Student: What is the target here, and which sequences do we start from?
The target, an acyl-coenzyme A thioesterase THEM4 from Oceanospirillaceae: MTQHEWRPLTNIDHDCFGCGQHNHQGLKMTFATNGEQLRSELVIPEHLRGWSNLVHGGITTTILDEMMGWAGIYFLNKFVLTRDIKVRFRLPVFIGESVSVIGYVAECKNDRRALLVAELYNSKGQLAAKAEGDFALFEPQRFAELNLVPDGKLEKMQQMFSCNQNIGA
The starting binder, a minibinder of 87 residues: DEERVLRLLRRAFRFSPRGRRRFGKRASSKSVRKAKRELLRVFRRFAKSKGLDSRKLRRELRRMIRPVRNLSRLYYGIFQVKRLAKQ

The two are predicted to dock like this:
């Protein structure tokens, strides 16, 4: 089998605003990896506009946060929660424009905290926004103790993580 | 089986960025060295626990990761070795 630059990943959740394929109000982000970063390509739907034809800055932030979360889960094999996020907006992003988003681990301070990064590029390939986030990392048992999701859903999420992370036989 | 382990390691580190897109700040040399030491440490434990030739396999692993400076790839490798150890 020849090496492919980008391998698609299976979505983790059907209803998530970011990646849920059944959330008709959401972004329906899909993800792929080249082994060093994740990538998502999307066109932002009309109902998520801000002023005029601009994508709402909060939506851009959500895209970046979702990407950072996926990178943490994929590369670190941990559940993650955002502690803080800093977003720098550099260029406008427009409704109908195809954007490319990447995410990666910038630093892993210890087994409980990581600095994750996401970058959004406009249709011309220019960096339009960049986020850095401090994320809390959790092993599945510790995450379950937070009682934020039902146990059945937690198990499904773990199965989907593992499926995406299978390096084969 | 040593060959099976080598195959899995090659797959874990096979993905190579072909695009030259610049992204964020490069990881510090200190962070990269720390991640490589941890990967080799976890791998040594795994190899010994399975009765494998840890010296030979670690030599191969060290060769595979020598050019790697990406933390995402290194941390991905660390957890994959931990997963193998749990079999």
């Amino acid at each position: 089998m020849t090496q492919h630059e980008w391998r698609p990943l299976t979505n983790i959740d059907h209803d998530c605003f970011g990646c849920g394929q059944h959330n008709h109000q959401g972004l329906k982000m899909t993800f792929a990896t080249n082994g060093e970063q994740l990538r998502s390509e999307l066109v932002i739907p009309e109902h998520l506009r801000g002023w005029s034809n601009l994508v709402h800055g909060g939506i851009t932030t959500t895209i970046l946060d979702e990407m950072m979360g996926w990178a943490g889960i994929y590369f670190l094999n941990k559940f993650v929660l955002t502690r803080d996020i800093k977003v720098r907006f550099r260029l406008p992003v427009f409704i109908g424009e195809s954007v490319s988003v990447i995410g990666y681990v910038a630093e892993c301070k210890n087994d409980r905290r990581a600095l994750l990064v996401a970058e959004l590029y406009n249709s011309k390939g220019q960096l339009a926004a960049k986020a850095e986030g401090d994320f809390a990392l959790f092993e599945p048992q510790r995450f379950a103790e937070l009682n934020l999701v039902p146990d059945g859903k937690l198990e499904k999420m773990q199965q989907m993580f593992s499926c995406n992370q299978n390096i084969g036989a | 089986d040593e060959e099976r382990v080598l195959r899995l390691l090659r797959r874990a580190f096979r993905f190579s960025p072909r695009g030259r897109r610049r992204f964020g700040k490069r990881a510090s040399s200190k962070s990269v060295r720390k991640a490589k030491r941890e990967l080799l440490r976890v791998f040594r434990r795994f190899a010994k626990s399975k009765g494998l030739d840890s010296r030979k396999l670690r030599r191969e692993l060290r060769r595979m990761i020598r050019p790697v400076r990406n933390l995402s790839r290194l941390y991905y490798g660390i957890f994959q070795v931990k997963r193998l150890a749990k079999q």

Tutor: It is an enzyme of the family that cuts acyl groups from coenzyme A, and the sequence may be one domain of it. Everything we discuss is computed, not measured: a structure prediction model supplied the poses, and its confidence in the interface is how each sequence change was judged. Whether any of these designs really binds is unknown.

Student: What does the site look like?

Tutor: It is mixed. The target offers a greasy helical patch around Y74, F75 and L76, strands running through I102 to K109, a loop from N34 to Q37 that carries the acidic E36, and a tail stretch from S162 to A169. In the starting design, the binder's last helix does much of the work: Y76 sits among the target's Y74, F75, Q165 and I167. Binder helix 1 touches I167 and A169, while the loop residue F23 rests against Q37 and I102.

Student: Characterise the predicted effect of a double mutant: F to D at position 23, in the loop, with Y to F at position 76, in the last helix.

Tutor: Predicted binding suffers badly, so the starting design stays the baseline. F23 had packed against the target's Q37 and I102, and Y76 had combined packing with hydrogen bonds to Y74 and the backbones of F75 and Q165. The model no longer settles on a dependable pose, so there are no new contacts to read. With two replacements made together, this mutant can't say which one is to blame.

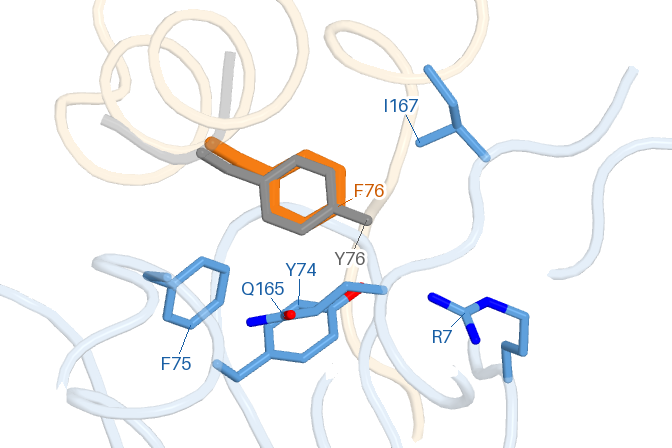
Close-up of Y to F at position 76, old side chain gray, new one orange and target residues R7, Y74, F75, Q165 and I167 blue, with the variant laid onto the earlier design's pose. In every panel, a dashed line is a polar contact in that particular model; only those that persist from model to model count as bonds in the text.

Student: If K to S at position 25, in the loop, were adopted, would it be worth keeping?

Tutor: Not especially; predicted binding barely changes, and the baseline stands. K25 made only loose contact with the target's Y104 and K130. S25 forms a hydrogen bond to Y104 through its own backbone. Removing a positive charge near K130 might ease some repulsion, but any gain is too small to show.

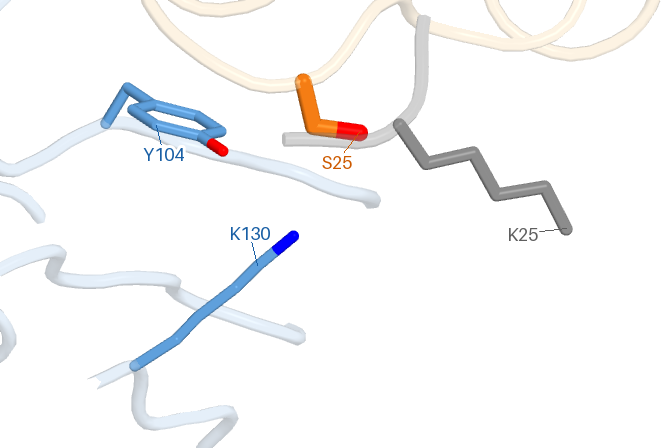
Close-up of K to S at position 25, with the target's Y104 and K130.

Student: What does F to V at position 15, another loop residue, do to the interaction?

Tutor: Nothing notable; the interaction is predicted to hold, and the baseline is unchanged. F15 lay against the target's N34 and G35, and the smaller V15 has no lasting contact. F23 also loses its packing on I102, and G24 its backbone hydrogen bond to E119. The contacts alone would suggest a loss, so they don't explain this flat result.

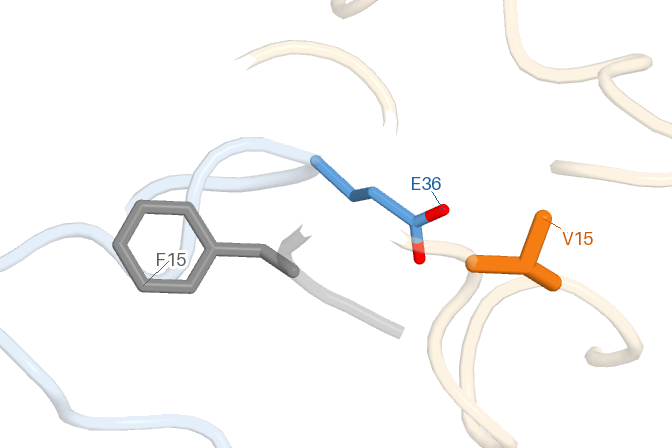
Close-up of F to V at position 15, with the target's E36 and the old binder laid onto the new pose.

Student: Does R to E at position 73, in the last helix, raise predicted binding?

Tutor: It doesn't; it lowers it, so the baseline stays. R73 hovered near the target's N34, G35 and E36, whereas E73 has no settled contact and the whole binder adopts a different pose. A likely reason is charge: an acidic side chain would be repelled by E36, where a basic one is attracted.

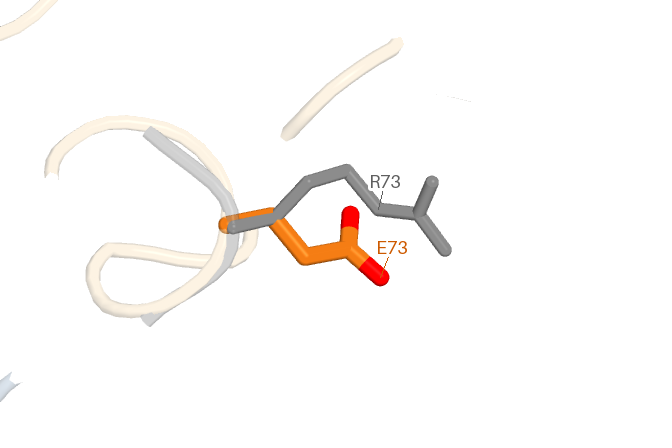
Close-up of R to E at position 73, with the old binder laid onto the new pose and no target residue near enough to be drawn.

Student: Characterise the predicted effect of Y to F at position 76 by itself.

Tutor: Predicted binding improves, and F76 joins the baseline. The side chain gives up its hydrogen bonds to the target's Y74 and the backbone of Q165, yet keeps its packing on Y74, F75, Q165 and I167 and its backbone pairing with F75. Elsewhere, R73 gains a hydrogen bond to the backbone of N34. Perhaps a purely greasy ring suits this mostly greasy pocket better than one with a polar hydroxyl. It also casts light on the first double mutant: since this half helps alone, suspicion there falls on D23.

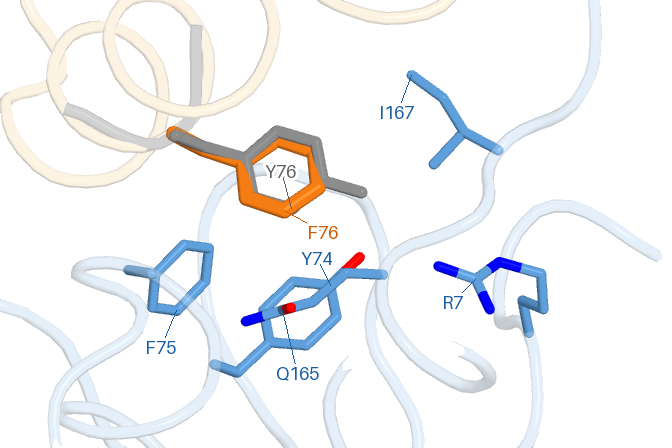
Close-up of Y to F at position 76, with the target's R7, Y74, F75, Q165 and I167.

Student: If S to L at position 72, in the same helix, were adopted, would it be worth keeping?

Tutor: No, predicted binding declines sharply with it, and the baseline stands. S72 packs on the target's F75, and its side chain hydrogen-bonds to the backbone of V105. Leucine is bulkier and can't make that hydrogen bond, which may be why the model finds no reliable pose.

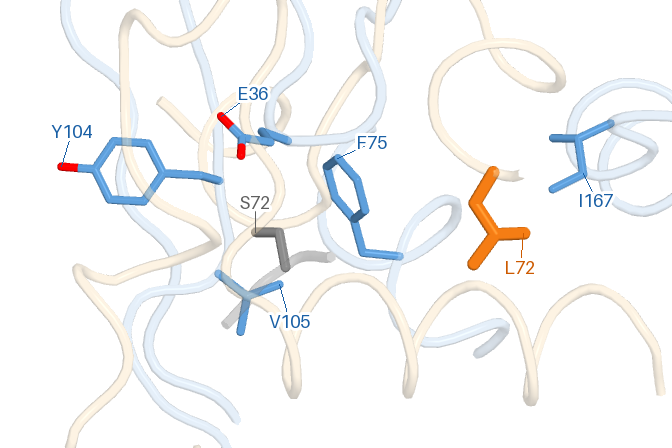
Close-up of S to L at position 72, with the target's E36, F75, Y104, V105 and I167 and the variant laid onto the earlier design's pose.

Student: What does L to R at position 71, one residue earlier, do to the interaction?

Tutor: It is predicted to loosen it greatly, so the baseline is kept. L71 has only glancing contact with the target's V105, A106 and E107, and with R71 no trustworthy pose emerges. Such slight contacts don't account for so large a loss.

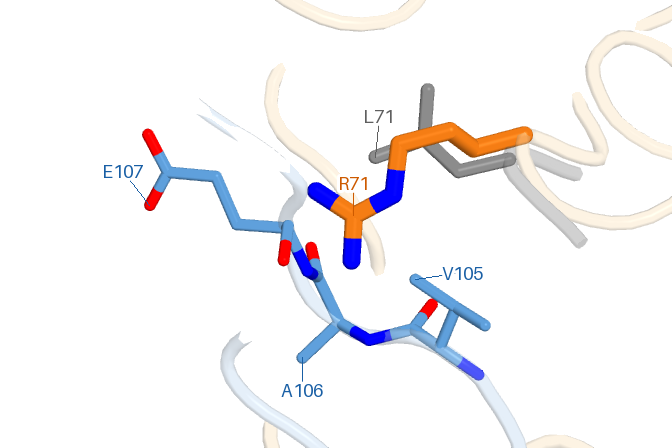
Close-up of L to R at position 71, with the target's V105, A106 and E107 and the variant laid onto the earlier design's pose.

Student: Does a double mutant, S to A at position 16 and N to S at position 70, both in loops, raise predicted binding?

Tutor: It does, and both replacements enter the baseline. S16 was merely close to the target's N34, and A16 has no settled contact. S70 still packs on E36, as N70 did. Nearby, S72 now packs on E36 and hydrogen-bonds to its backbone, and F23 gains a backbone hydrogen bond to Q37. The two replacements were never separated, so the credit stays shared.

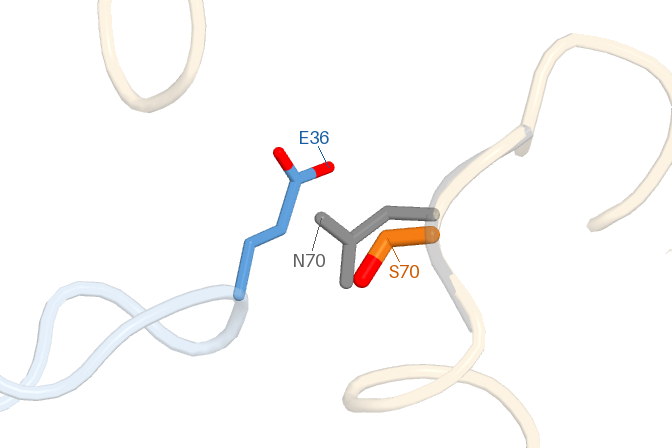
Close-up of N to S at position 70, with the target's E36.

Student: Characterise the predicted effect of K to R at position 34, in helix 2.

Tutor: Predicted binding is essentially unaltered, and the baseline remains. K34 sat loosely by the target's K109; R34 packs against it, and P17 picks up contact with E5. Both versions put a positive charge beside a positive lysine, which may be why the extra contact brings no visible benefit.

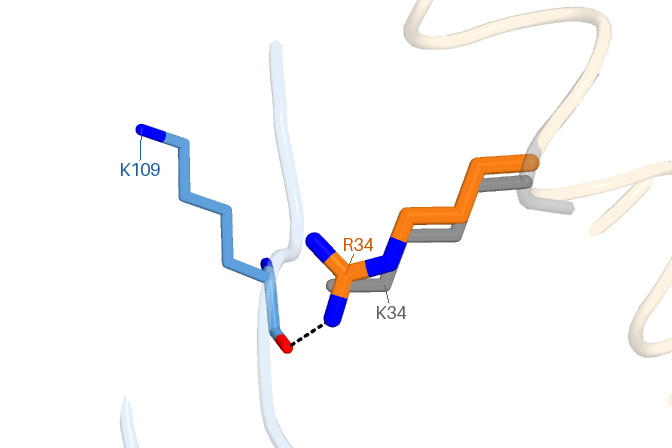
Close-up of K to R at position 34, with the target's K109.

Student: If F to V at position 23 and F to L at position 76 were adopted together, would they be worth keeping?

Tutor: No, predicted binding declines heavily with them, and the baseline stands. V23 loses the backbone hydrogen bond to the target's Q37 and the firm packing on I102 and Y121. L76 still touches Y74, F75 and Q165 but no longer I167, and the binder's R11 also lets go of I167. A new salt bridge from K25 to E132 doesn't make up for it. Both replacements swap an aromatic ring for a smaller side chain, a plausible cause, though their shares can't be divided.

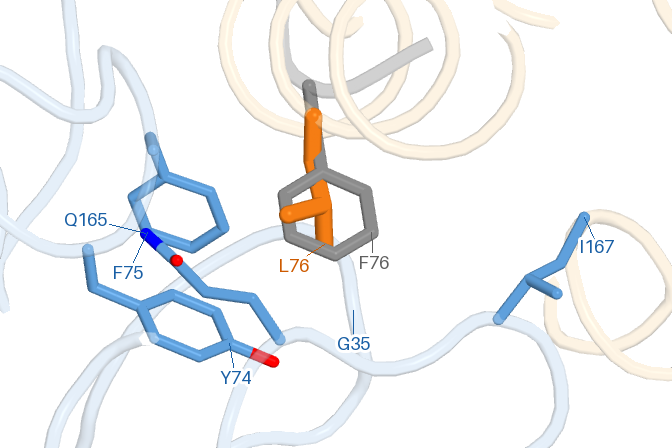
Close-up of F to L at position 76, with the target's G35, Y74, F75, Q165 and I167.

Student: What does the pair R to Y at position 73 and F to Y at position 79, both in the last helix, do to the interaction?

Tutor: It is predicted to loosen it greatly, so the baseline stays. R73 had a salt bridge with the target's E36 and a hydrogen bond to the backbone of N34; Y73 merely brushes G35. Y79 gains a hydrogen bond to Q165 but loses F75. Helix 1 also loses its hold on I167. Losing the positive charge opposite E36 probably hurts, but the pair doesn't isolate either replacement.

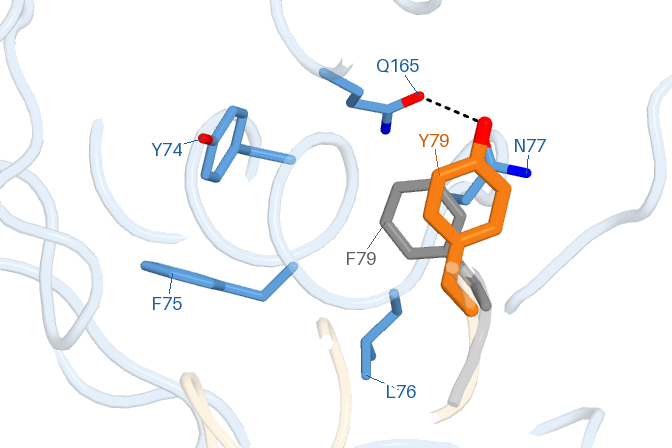
Close-up of F to Y at position 79, with the target's Y74, F75, L76, N77 and Q165.

Student: Does L to W at position 8, in helix 1, raise predicted binding?

Tutor: It doesn't; predicted binding is flat, and the baseline is unchanged. L8 packs on the target's I167 and A169, while W8 only grazes I167 and G168. R83 gains a hydrogen bond to N77, which may offset the weaker packing.

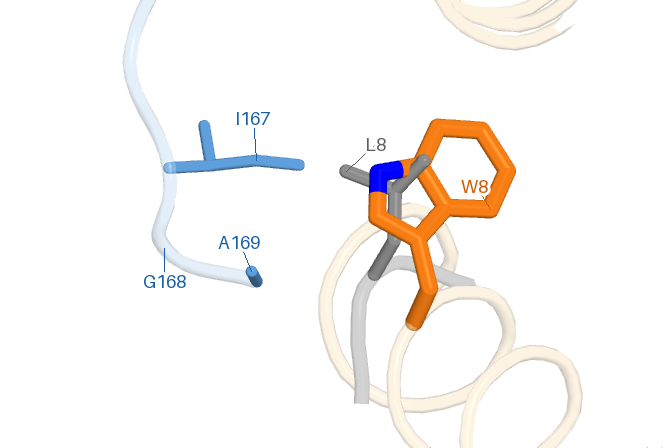
Close-up of L to W at position 8, with the target's I167, G168 and A169.

Student: Characterise the predicted effect of F to V at position 79.

Tutor: Predicted binding improves, and V79 joins the baseline. F79 packed on the target's F75, N77 and Q165; V79 packs on L76 and N77. Around it, Q80 packs on I167, K34 hydrogen-bonds to the backbone of K109, and R83 trades its bond to Q165 for one to the backbone of S162. Perhaps a smaller greasy side chain lets its neighbours settle better.

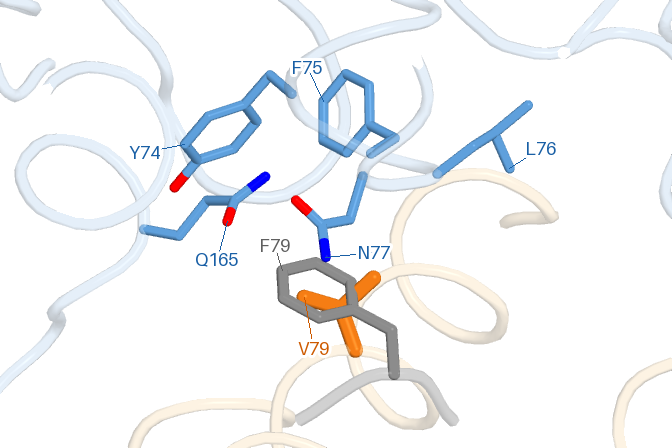
Close-up of F to V at position 79, with the target's Y74, F75, L76, N77 and Q165.

Student: If K to S at position 25 were adopted on this newer baseline, would it be worth keeping?

Tutor: Not especially; predicted binding again barely changes, and the baseline stands. The backbone hydrogen bond to the target's Y104 survives, and S25 adds one to K130. Against that, K25's packing on Y104 goes, as do R11's contact with G168 and F23's with I102. Gains and losses seem roughly to cancel.

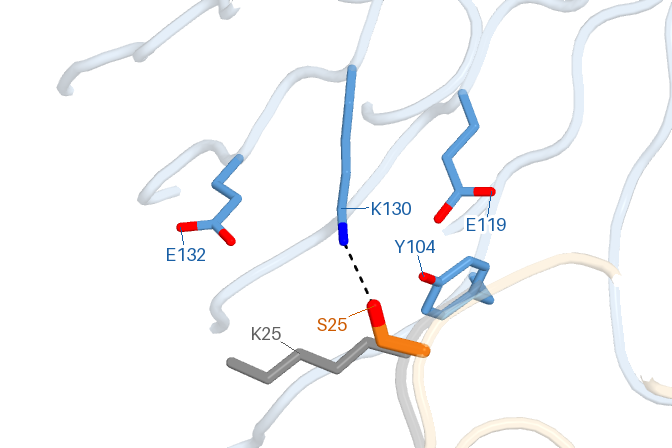
Close-up of K to S at position 25, with the target's Y104, E119, K130 and E132.

Student: What does G to S at position 19, in the loop, do to the interaction?

Tutor: Nothing notable; the interaction is predicted to hold, and the baseline stays. Neither G19 nor S19 has a lasting contact with the target, which fits the flat result.

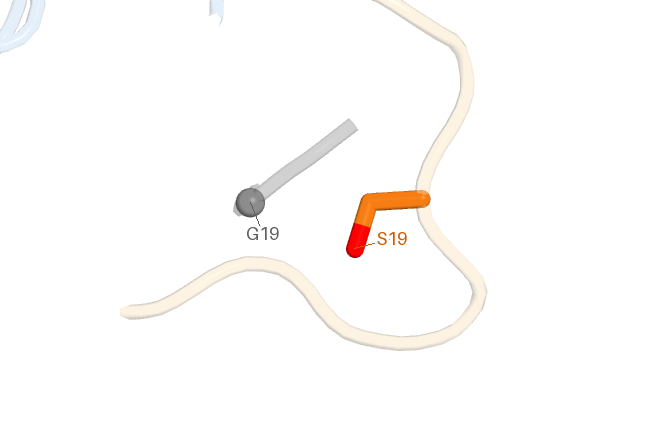
Close-up of G to S at position 19, with the old binder laid onto the new pose and no target residue near enough to be drawn.

Student: Does F to K at position 76 raise predicted binding?

Tutor: It doesn't; it lowers it severely, and the baseline is kept. K76 still packs on the target's Y74 and gains a hydrogen bond to Q165, but loses F75, I167 and the backbone pairing with F75. L8, R11 and R83 each lose a contact too. A charged side chain is probably a poor match for a greasy pocket.

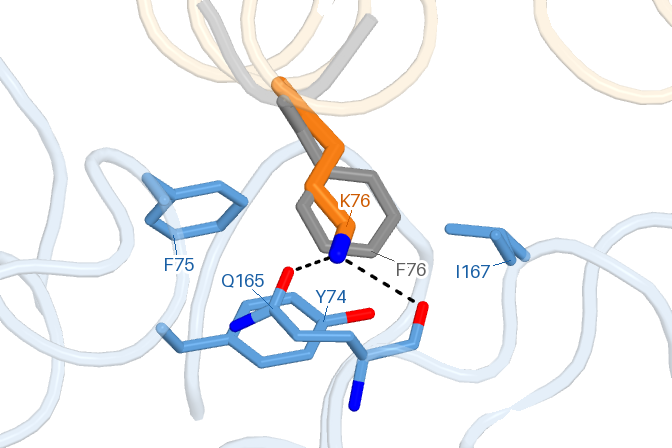
Close-up of F to K at position 76, with the target's Y74, F75, Q165 and I167.

Student: So which design stands as the overall best?

Tutor: The baseline carrying S16A, N70S, Y76F and F79V. It is predicted to be far better than the start, with a confident modelled interface.
The best design: DEERVLRLLRRAFRFAPRGRRRFGKRASSKSVRKAKRELLRVFRRFAKSKGLDSRKLRRELRRMIRPVRSLSRLYFGIVQVKRLAKQ

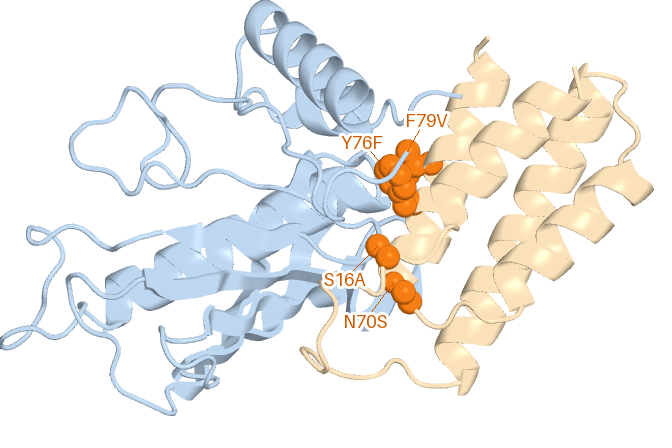
The whole final complex, target pale blue and binder pale orange, with the side chains that differ from the start as orange spheres.

Student: What does this target want from a binder, then?

Tutor: The predictions favor a last helix that does most of the gripping. Position 76 wants a greasy aromatic ring against the target's Y74, F75 and I167: phenylalanine outranks tyrosine, and lysine fails. Leucine there was tried only alongside a change at 23, so its own effect is open. Position 79 prefers a compact greasy valine to phenylalanine. Position 72 suits a small polar serine that can reach the backbones of E36 and V105; avoid bulky leucine. Position 73 wants a positive arginine facing E36, and an acid there is predicted to hurt.

Student: And outside those four?

Tutor: Keep leucine at 71, since arginine is predicted to be very costly, though the contacts don't say why. Phenylalanine at 23 looks valuable against I102 and Y121; the evidence comes from double mutants, most tellingly the one with D23. Alanine at 16 and serine at 70 help as a pair, with the credit unresolved. In helix 1, L8 and R11 hold the I167 stretch, yet tryptophan at 8 is tolerated. The changes tried at 15, 19, 25 and 34 hardly matter to the predictions, so they favor care first with the last helix and F23.